Engineer: The target is an ArsR family transcriptional regulator from Anaerolineales, possibly just one domain of it: MTQIQNEYTTSAVVFQLLAHPYRLQILDELRRGDACVCHLQAVLGRTQAYVSQQLRILREADVVIDEKDGLNVYYRIVNPHILQLMEVLMGQAKPSRSVPACPCPRCTEEEVCCN

The starting antibody Fv, numbered sequentially along each chain (H: heavy, L: light, target residues unprefixed): VH: EVQLVQSGAEVKKPGASVKVSCKASGYTLHDHFSYWVRQAPGQGLEWIGEIDAHNGYTNFNEKFKSRATLTVDTSTSTAYLELSSLRSEDTAVYYCAREDGFAYWGQGTLVTVSS VL: DIQMTQSPSSLSASVGDRVTITCKASQNVGNLLAWFQQKPGKAPKGLIRSASILESGVPSRFSGSGSGTDFTLTISSLQPEDFATYYCQQFMFDPITFGQGTKVEIK

Predicted structure:
Amino acid sequence: MTQIQNEYTTSAVVFQLLAHPYRLQILDELRRGDACVCHLQAVLGRTQAYVSQQLRILREADVVIDEKDGLNVYYRIVNPHILQLMEVLMGQAKPSRSVPACPCPRCTEEEVCCN
Amino acid sequence: EVQLVQSGAEVKKPGASVKVSCKASGYTLHDHFSYWVRQAPGQGLEWIGEIDAHNGYTNFNEKFKSRATLTVDTSTSTAYLELSSLRSEDTAVYYCAREDGFAYWGQGTLVTVSS
Amino acid sequence: DIQMTQSPSSLSASVGDRVTITCKASQNVGNLLAWFQQKPGKAPKGLIRSASILESGVPSRFSGSGSGTDFTLTISSLQPEDFATYYCQQFMFDPITFGQGTKVEIK
């Protein structure tokens, strides 16, 4: 009973994290390549505070990690179950796309992200 | 059809509080941020803050942070702005909007602060 | 705070004219700029998000361009219903800030 309940509770949390359109869009972008908040803002058309809050939810659930690279912070998916579920639901990750006017180093070099 | 319907005009004395309601229909409030803006007579637009209806997370313009409270009641699909310690310069039309597209705004609520 | 400066503050134009309004941000805001229309006594109405994306139901005579610090709203052929005040808004940085507005009046 208790161990089975813990397995269902853990799995339900994963699905609850995915049951959010903007979190799905963030995860879809991150599975194409690491990205900064500025990149994700440009993709979502949302405020810095909104995107940062969604990333905090994902980080606290151990779905993503942040990595500091100079003055910029980049996010990466580290939960393999999330990657597998996204592939089932959304198909293979599409190639990285350019984002409008993102000045961060990785976006100017590889069209991947901004700060 | 998406609609945002705000509570009626209010007349308040300096030092009082006001609570403006914004009832949403035609969408699930839980899935969106509520965005609050005001406009003093003959003046431009001023952002007050935003709230994520999903988890109650808020972000405020520092100008209002000490006096403003944003809440959501998902059971009634209603967002609320409460502004305390009112001053005459708080006389304005207060608007709610759906942050994710900026396309849908409430009709506005005139709050008049006078002695 | 990011200061948004619109030019001109007001203009007079005739039906059929091409109207351009500019918005300059004090810092690079990427494409995270929106345009709004407001008629007297009415709520603002979103026209363009992310610098150039037309909101649903907005006539194709409206267009937006620019990125970084310099942005333009264009009305290709002004119609009677387009006489209003127009605002730009940046949402890259907190606090979200608006331009001071551009009033478009009938000539």

Analyst: Every effect on binding here is estimated from modeled structures, and none has been tested experimentally.

Engineer: Would a design with D to E at position H:52 outcompete the starting one?

Analyst: No, it is predicted to lose. H:D52, in CDR-H2, has no stable target contact, and the longer acid yields no reliable pose, so the contacts don't explain the loss.

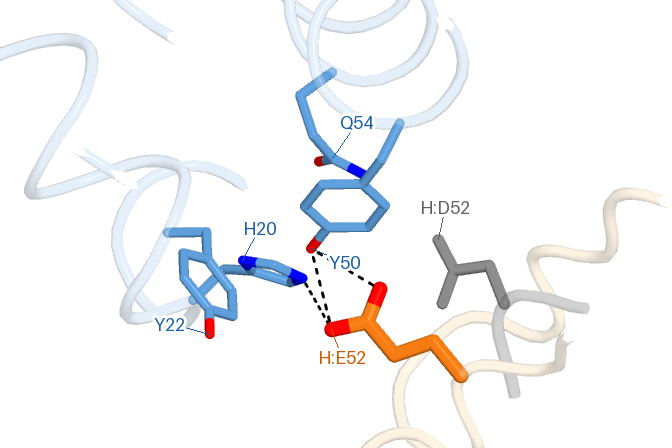
D to E at H:52 near H20, Y22, Y50 and Q54, with the old side chain gray, the new one orange and target residues blue. In every panel, a dashed line is a polar contact in that particular model; some don't hold up in repeat predictions, and the text doesn't count them.

Engineer: Does combining F to K at H:33, D to E at H:100 and F to Y at L:93 hurt or help?

Analyst: It hurts predicted binding badly. H:F33 rests against Y50, while H:D100 grazes Y22 and R46 and L:F93 grazes Q48. The variant has no dependable pose. Losing the ring beside Y50 may matter, but the substitutions can't be separated.

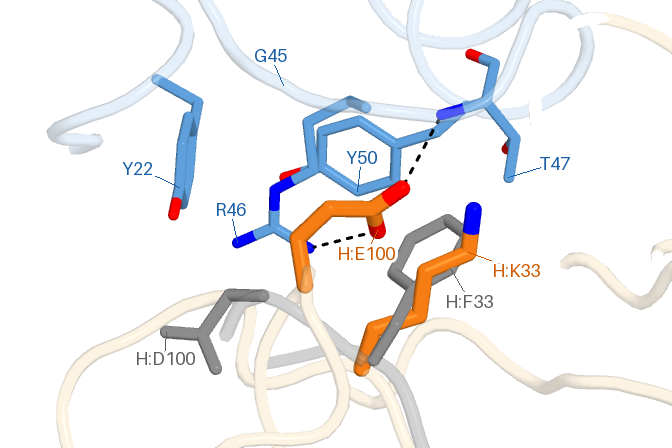
F to K at H:33 and D to E at H:100, with Y22, G45, R46, T47 and Y50.

Engineer: Would switching to D to P at H:100 alone improve our hit?

Analyst: No, it is modeled as a lateral change. Proline gives up this CDR-H3 residue's faint contacts, and the pose shifts. H:E99 stops pressing against R46, but H:F33 reaches Y22 and R46, and H:Y35 hydrogen-bonds to R46, which may compensate.

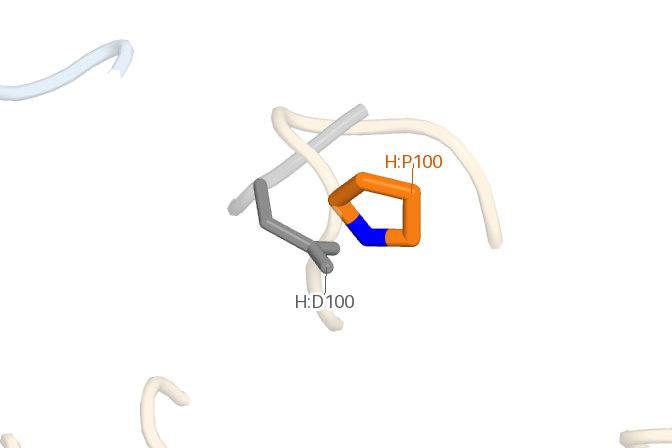
D to P at H:100, with the old binder laid onto the new pose.

Engineer: Would E to Q at H:99 beat the starting design?

Analyst: Plausibly not; they are predicted to be evenly matched. The neutral amide loses the salt bridge to R46 and only skims it and Y22. In the shifted pose, L:M92 loses its backbone hydrogen bond to Q41, while H:D52 bonds to H20 and H:F33 meets Y22. The salt bridge seems replaceable.

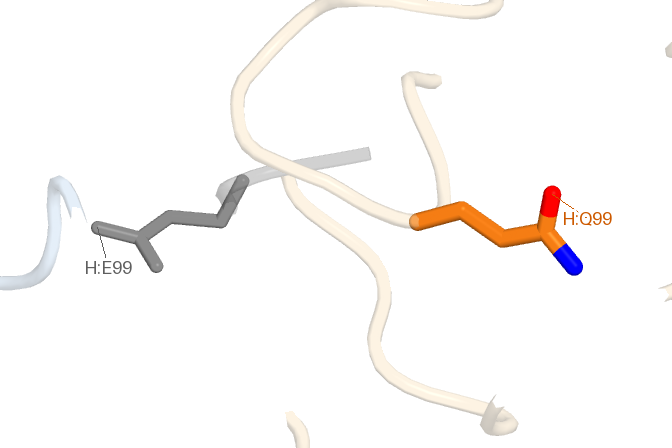
E to Q at H:99, with the old binder laid onto the new pose.

Engineer: Does D to Y at H:52 hurt or help?

Analyst: It helps predicted binding, and becomes the best design so far. Where aspartate made no lasting contact, tyrosine lies against Q53 and hydrogen-bonds to Q54. H:N55 also bonds to Q53, though H:E99 loosens from R46. Since glutamate fared worse, extra length seems insufficient; a broad ring with a hydroxyl probably suits these helix glutamines.

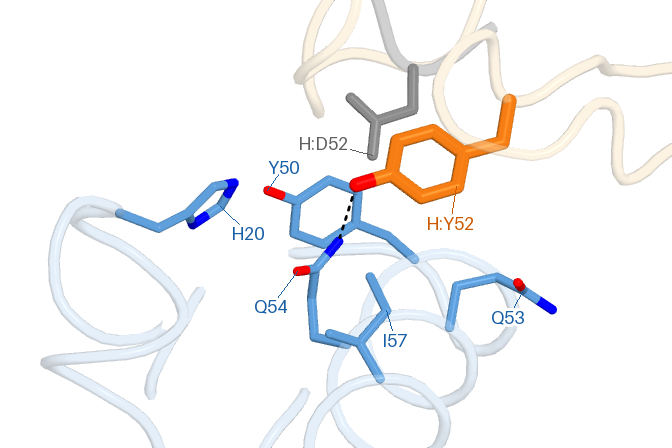
D to Y at H:52, with H20, Y50, Q53, Q54 and I57.

Engineer: Keeping H:Y52, would F to R at H:33 be an improvement?

Analyst: No, a large predicted setback. This CDR-H1 phenylalanine nestles against A49, Y50 and Q53, and arginine leaves no credible pose. As the lysine design also suggested, a flexible positive side chain is probably a poor replacement for a ring here, near the target's own R46.

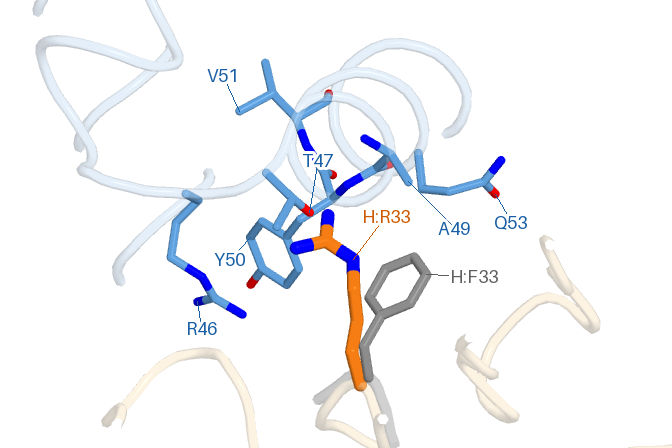
F to R at H:33, laid onto the earlier design's pose, with R46, T47, A49, Y50, V51 and Q53.

Engineer: Would N to D at L:28 outcompete the best design so far?

Analyst: No, it would be expected to lose. The CDR-L1 asparagine leans on P103, whereas aspartate hardly reaches it. A charge may be less comfortable than an amide beside that nonpolar ring.

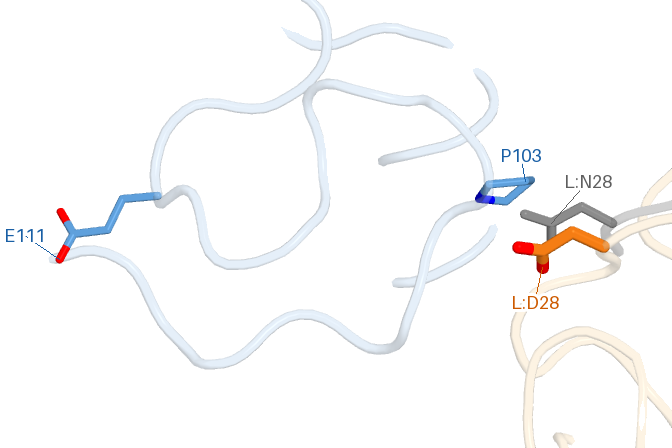
N to D at L:28, with P103 and E111.

Engineer: Does I to V at L:96 help or hurt?

Analyst: Neither, by prediction. Both side chains only brush T47 from CDR-L3, so trimming one carbon apparently costs little.

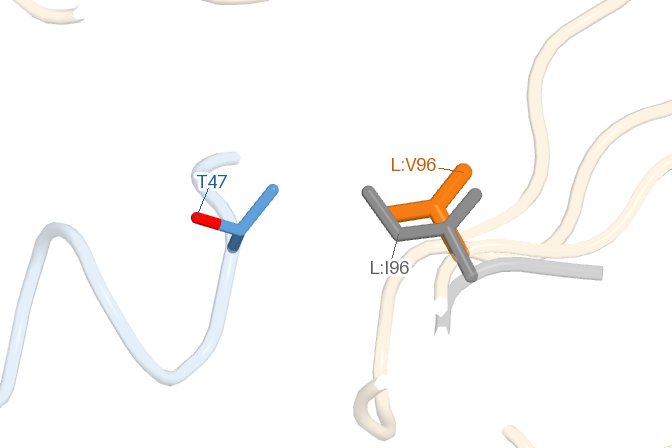
I to V at L:96, with T47.

Engineer: Would moving to R to F at L:49 improve our hit?

Analyst: No, the modeled setback is severe. This framework arginine makes only glancing contact with the target's L44, yet phenylalanine gives no trustworthy pose. So slight a contact doesn't explain it; the arginine may support the neighboring loops.

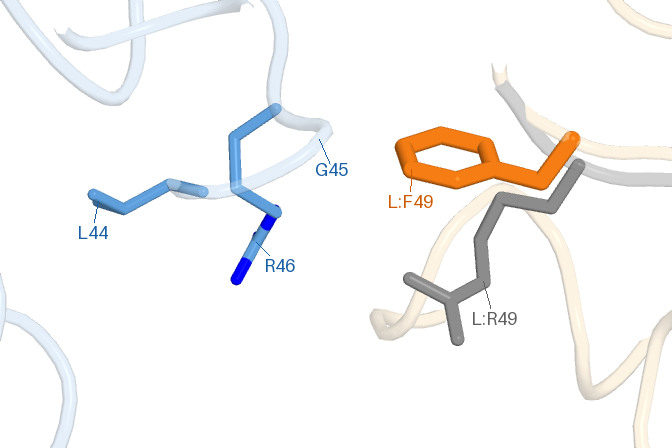
R to F at L:49, laid onto the earlier design's pose, with target residues L44, G45 and R46.

Engineer: Would Y to L at H:35, N to F at L:28 and F to V at L:91 together outcompete the best design so far?

Analyst: No, they are predicted to lose. L:F28 adds A101 to its P103 contact, but H:L35 gives up the tyrosine's contact with T47. L:V91 keeps T47 and the backbone bond to Q41 while losing G45 and R46, and a salt bridge from H:D100 to R46 disappears. Thinner coverage of that loop may be the cost, though no substitution is isolated.

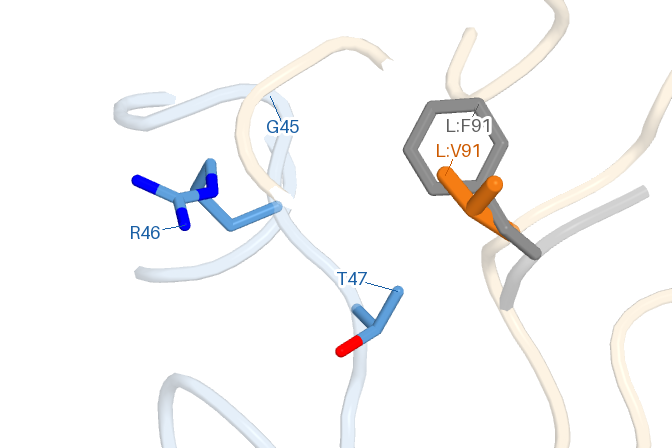
F to V at L:91, with G45, R46 and T47.

Engineer: Do H to L at H:54, E to D at H:99 and M to R at L:92 together hurt or help?

Analyst: They hurt predicted binding. H:L54 retreats from I57, and H:D99 stays as marginal to R46 as glutamate was. Methionine at L:92 fits against C38 and P103 and bonds through its backbone to Q41; arginine merely grazes C38, Q41 and Q48. H:D31 gains a hydrogen bond to H20, but CDR-L1 loses contacts with P100 and P103. The blame can't be apportioned.

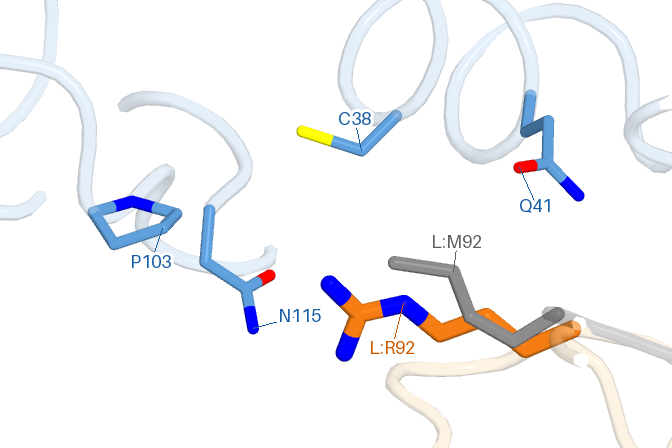
M to R at L:92, with C38, Q41, P103 and N115.

Engineer: Would adopting G to Y at L:30 improve our hit?

Analyst: Yes, a predicted improvement, and now the best design so far. Glycine scarcely meets A101. Tyrosine settles against C38, A42, C102 and P103 and hydrogen-bonds to the C114 backbone, while L:N28 bonds to the A101 backbone and H:D31 to H20. Filling this largely nonpolar patch seems to outweigh losing the L:F91 bond to Q41 and other contacts with P103.

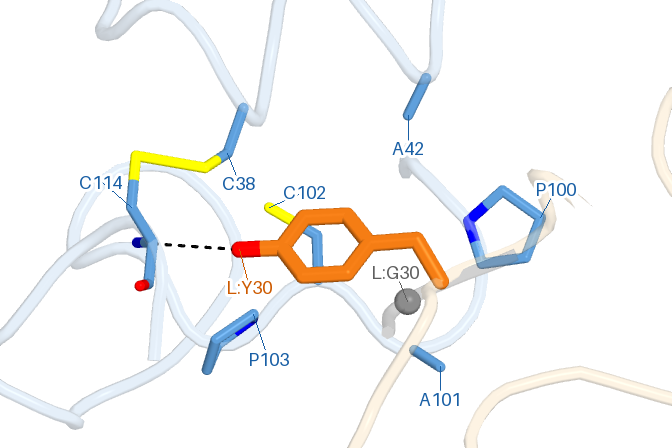
G to Y at L:30, with C38, A42, P100, A101, C102, P103 and C114.

Engineer: With H:Y52 and L:Y30 in place, would H to Y at H:54 come out ahead?

Analyst: Plausibly not; the predictions look even. Either ring rests against I57, so tyrosine adds no new partner, and L:N31 loses touch with P100.

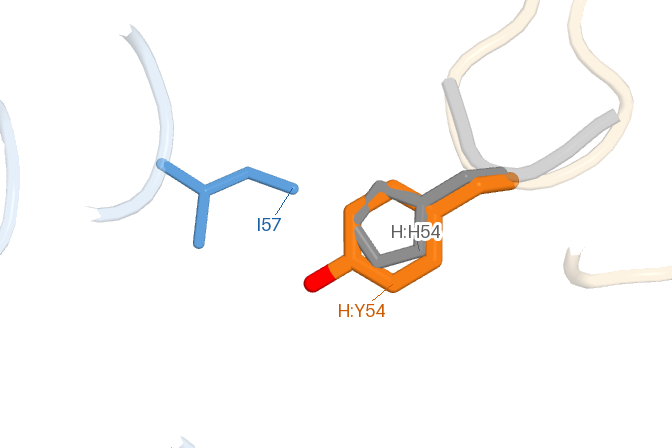
H to Y at H:54, with I57.

Engineer: Does M to F at L:92 hurt or help?

Analyst: It hurts modeled binding. Phenylalanine keeps methionine's contacts with C38 and Q41, including the backbone bond. However, L:Y30 loses C38, L:N31 loses A42 and L:F93 loses C114. In this pose, the stiffer ring may displace its neighbors.

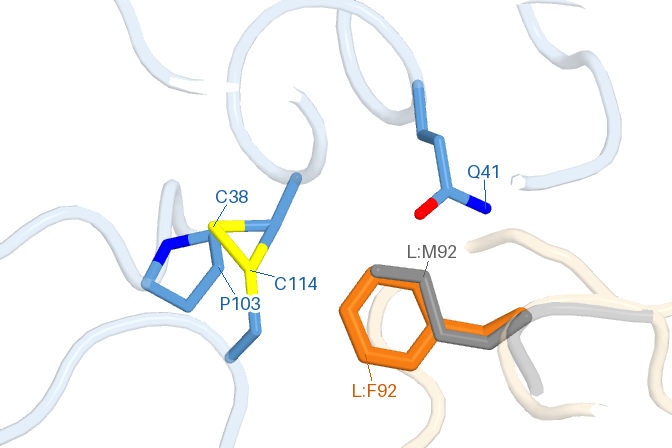
M to F at L:92, with C38, Q41, P103 and C114.

Engineer: Would taking H to Y at H:54, N to D at H:55 and M to F at L:92 together improve our hit?

Analyst: Yes, a predicted improvement, making this the best design so far. The pose shifts. H:Y54 leaves I57 for H20 and P21 and hydrogen-bonds to the A19 backbone. H:D55 bonds to H20 and Y50, where asparagine bonded to Q53. L:F92 retains C38 and Q41 and adds a backbone-to-backbone bond with Q48. H:F33 and H:Y52 reach Y22 while releasing A49 and Q53, respectively.

Alone, H:Y54 was neutral and L:F92 worse. H:D55 never appears alone, so the gain could come from it or from the combination.

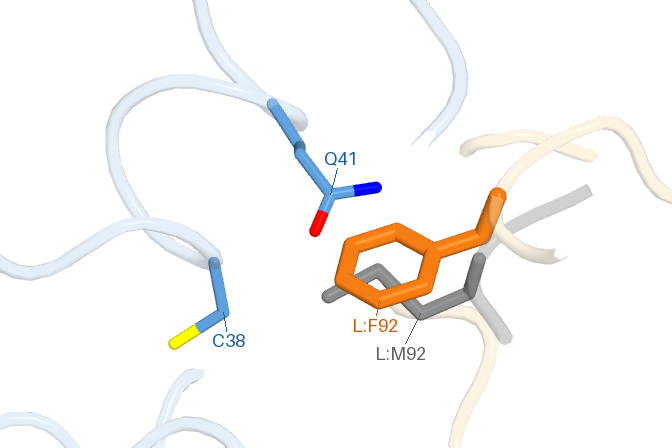
M to F at L:92, with C38 and Q41.

Engineer: Would adding Y to V at H:35 outcompete that design?

Analyst: Plausibly not; they are computed to be about equal. Tyrosine hydrogen-bonds to R46 and valine holds no target contact, so that bond appears dispensable. H:Y35 stays.

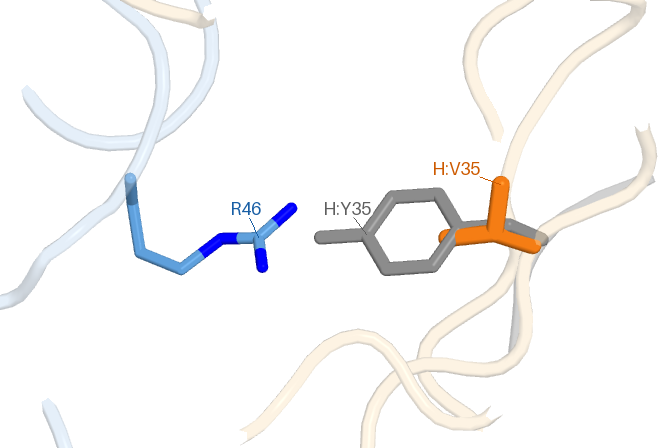
Y to V at H:35, with R46.

Engineer: Which design is best overall?

Analyst: The one carrying H:Y52, H:Y54, H:D55, L:Y30 and L:F92. It has a confidently modeled interface and is predicted to bind far better than the start: VH: EVQLVQSGAEVKKPGASVKVSCKASGYTLHDHFSYWVRQAPGQGLEWIGEIYAYDGYTNFNEKFKSRATLTVDTSTSTAYLELSSLRSEDTAVYYCAREDGFAYWGQGTLVTVSS VL: DIQMTQSPSSLSASVGDRVTITCKASQNVYNLLAWFQQKPGKAPKGLIRSASILESGVPSRFSGSGSGTDFTLTISSLQPEDFATYYCQQFFFDPITFGQGTKVEIK

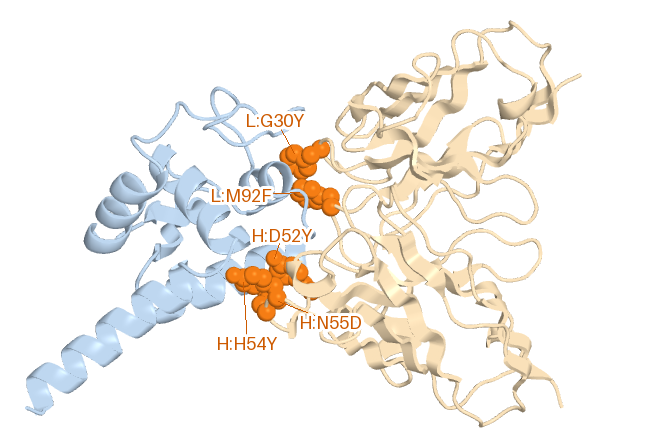
The whole final complex, with the target pale blue, the binder pale orange and side chains that differ from the start as orange spheres.

Engineer: What does this target want from a binder?

Analyst: The predictions favor aromatic rings on two patches. H:F33, H:Y52 and H:Y57 surround Y50, extending to Y22 and Q53, while L:Y30 covers C38 and the loop from A101 to P103. They also favor H:Y54, H:D55 and L:F92 as a set, supplying hydrogen bonds around H20 and backbone bonds to Q41 and Q48.

Between the patches, L:L32 meets Q41 and A42, L:F91 covers G45, and L:D94 bonds to T47 and A49. H:Y35 and H:E99 engage R46, though each could be replaced without clear predicted loss.

The predictions argue against positive charge at H:33, glutamate at H:52, aspartate at L:28, phenylalanine at L:49, and L:F92 without its accompanying substitutions.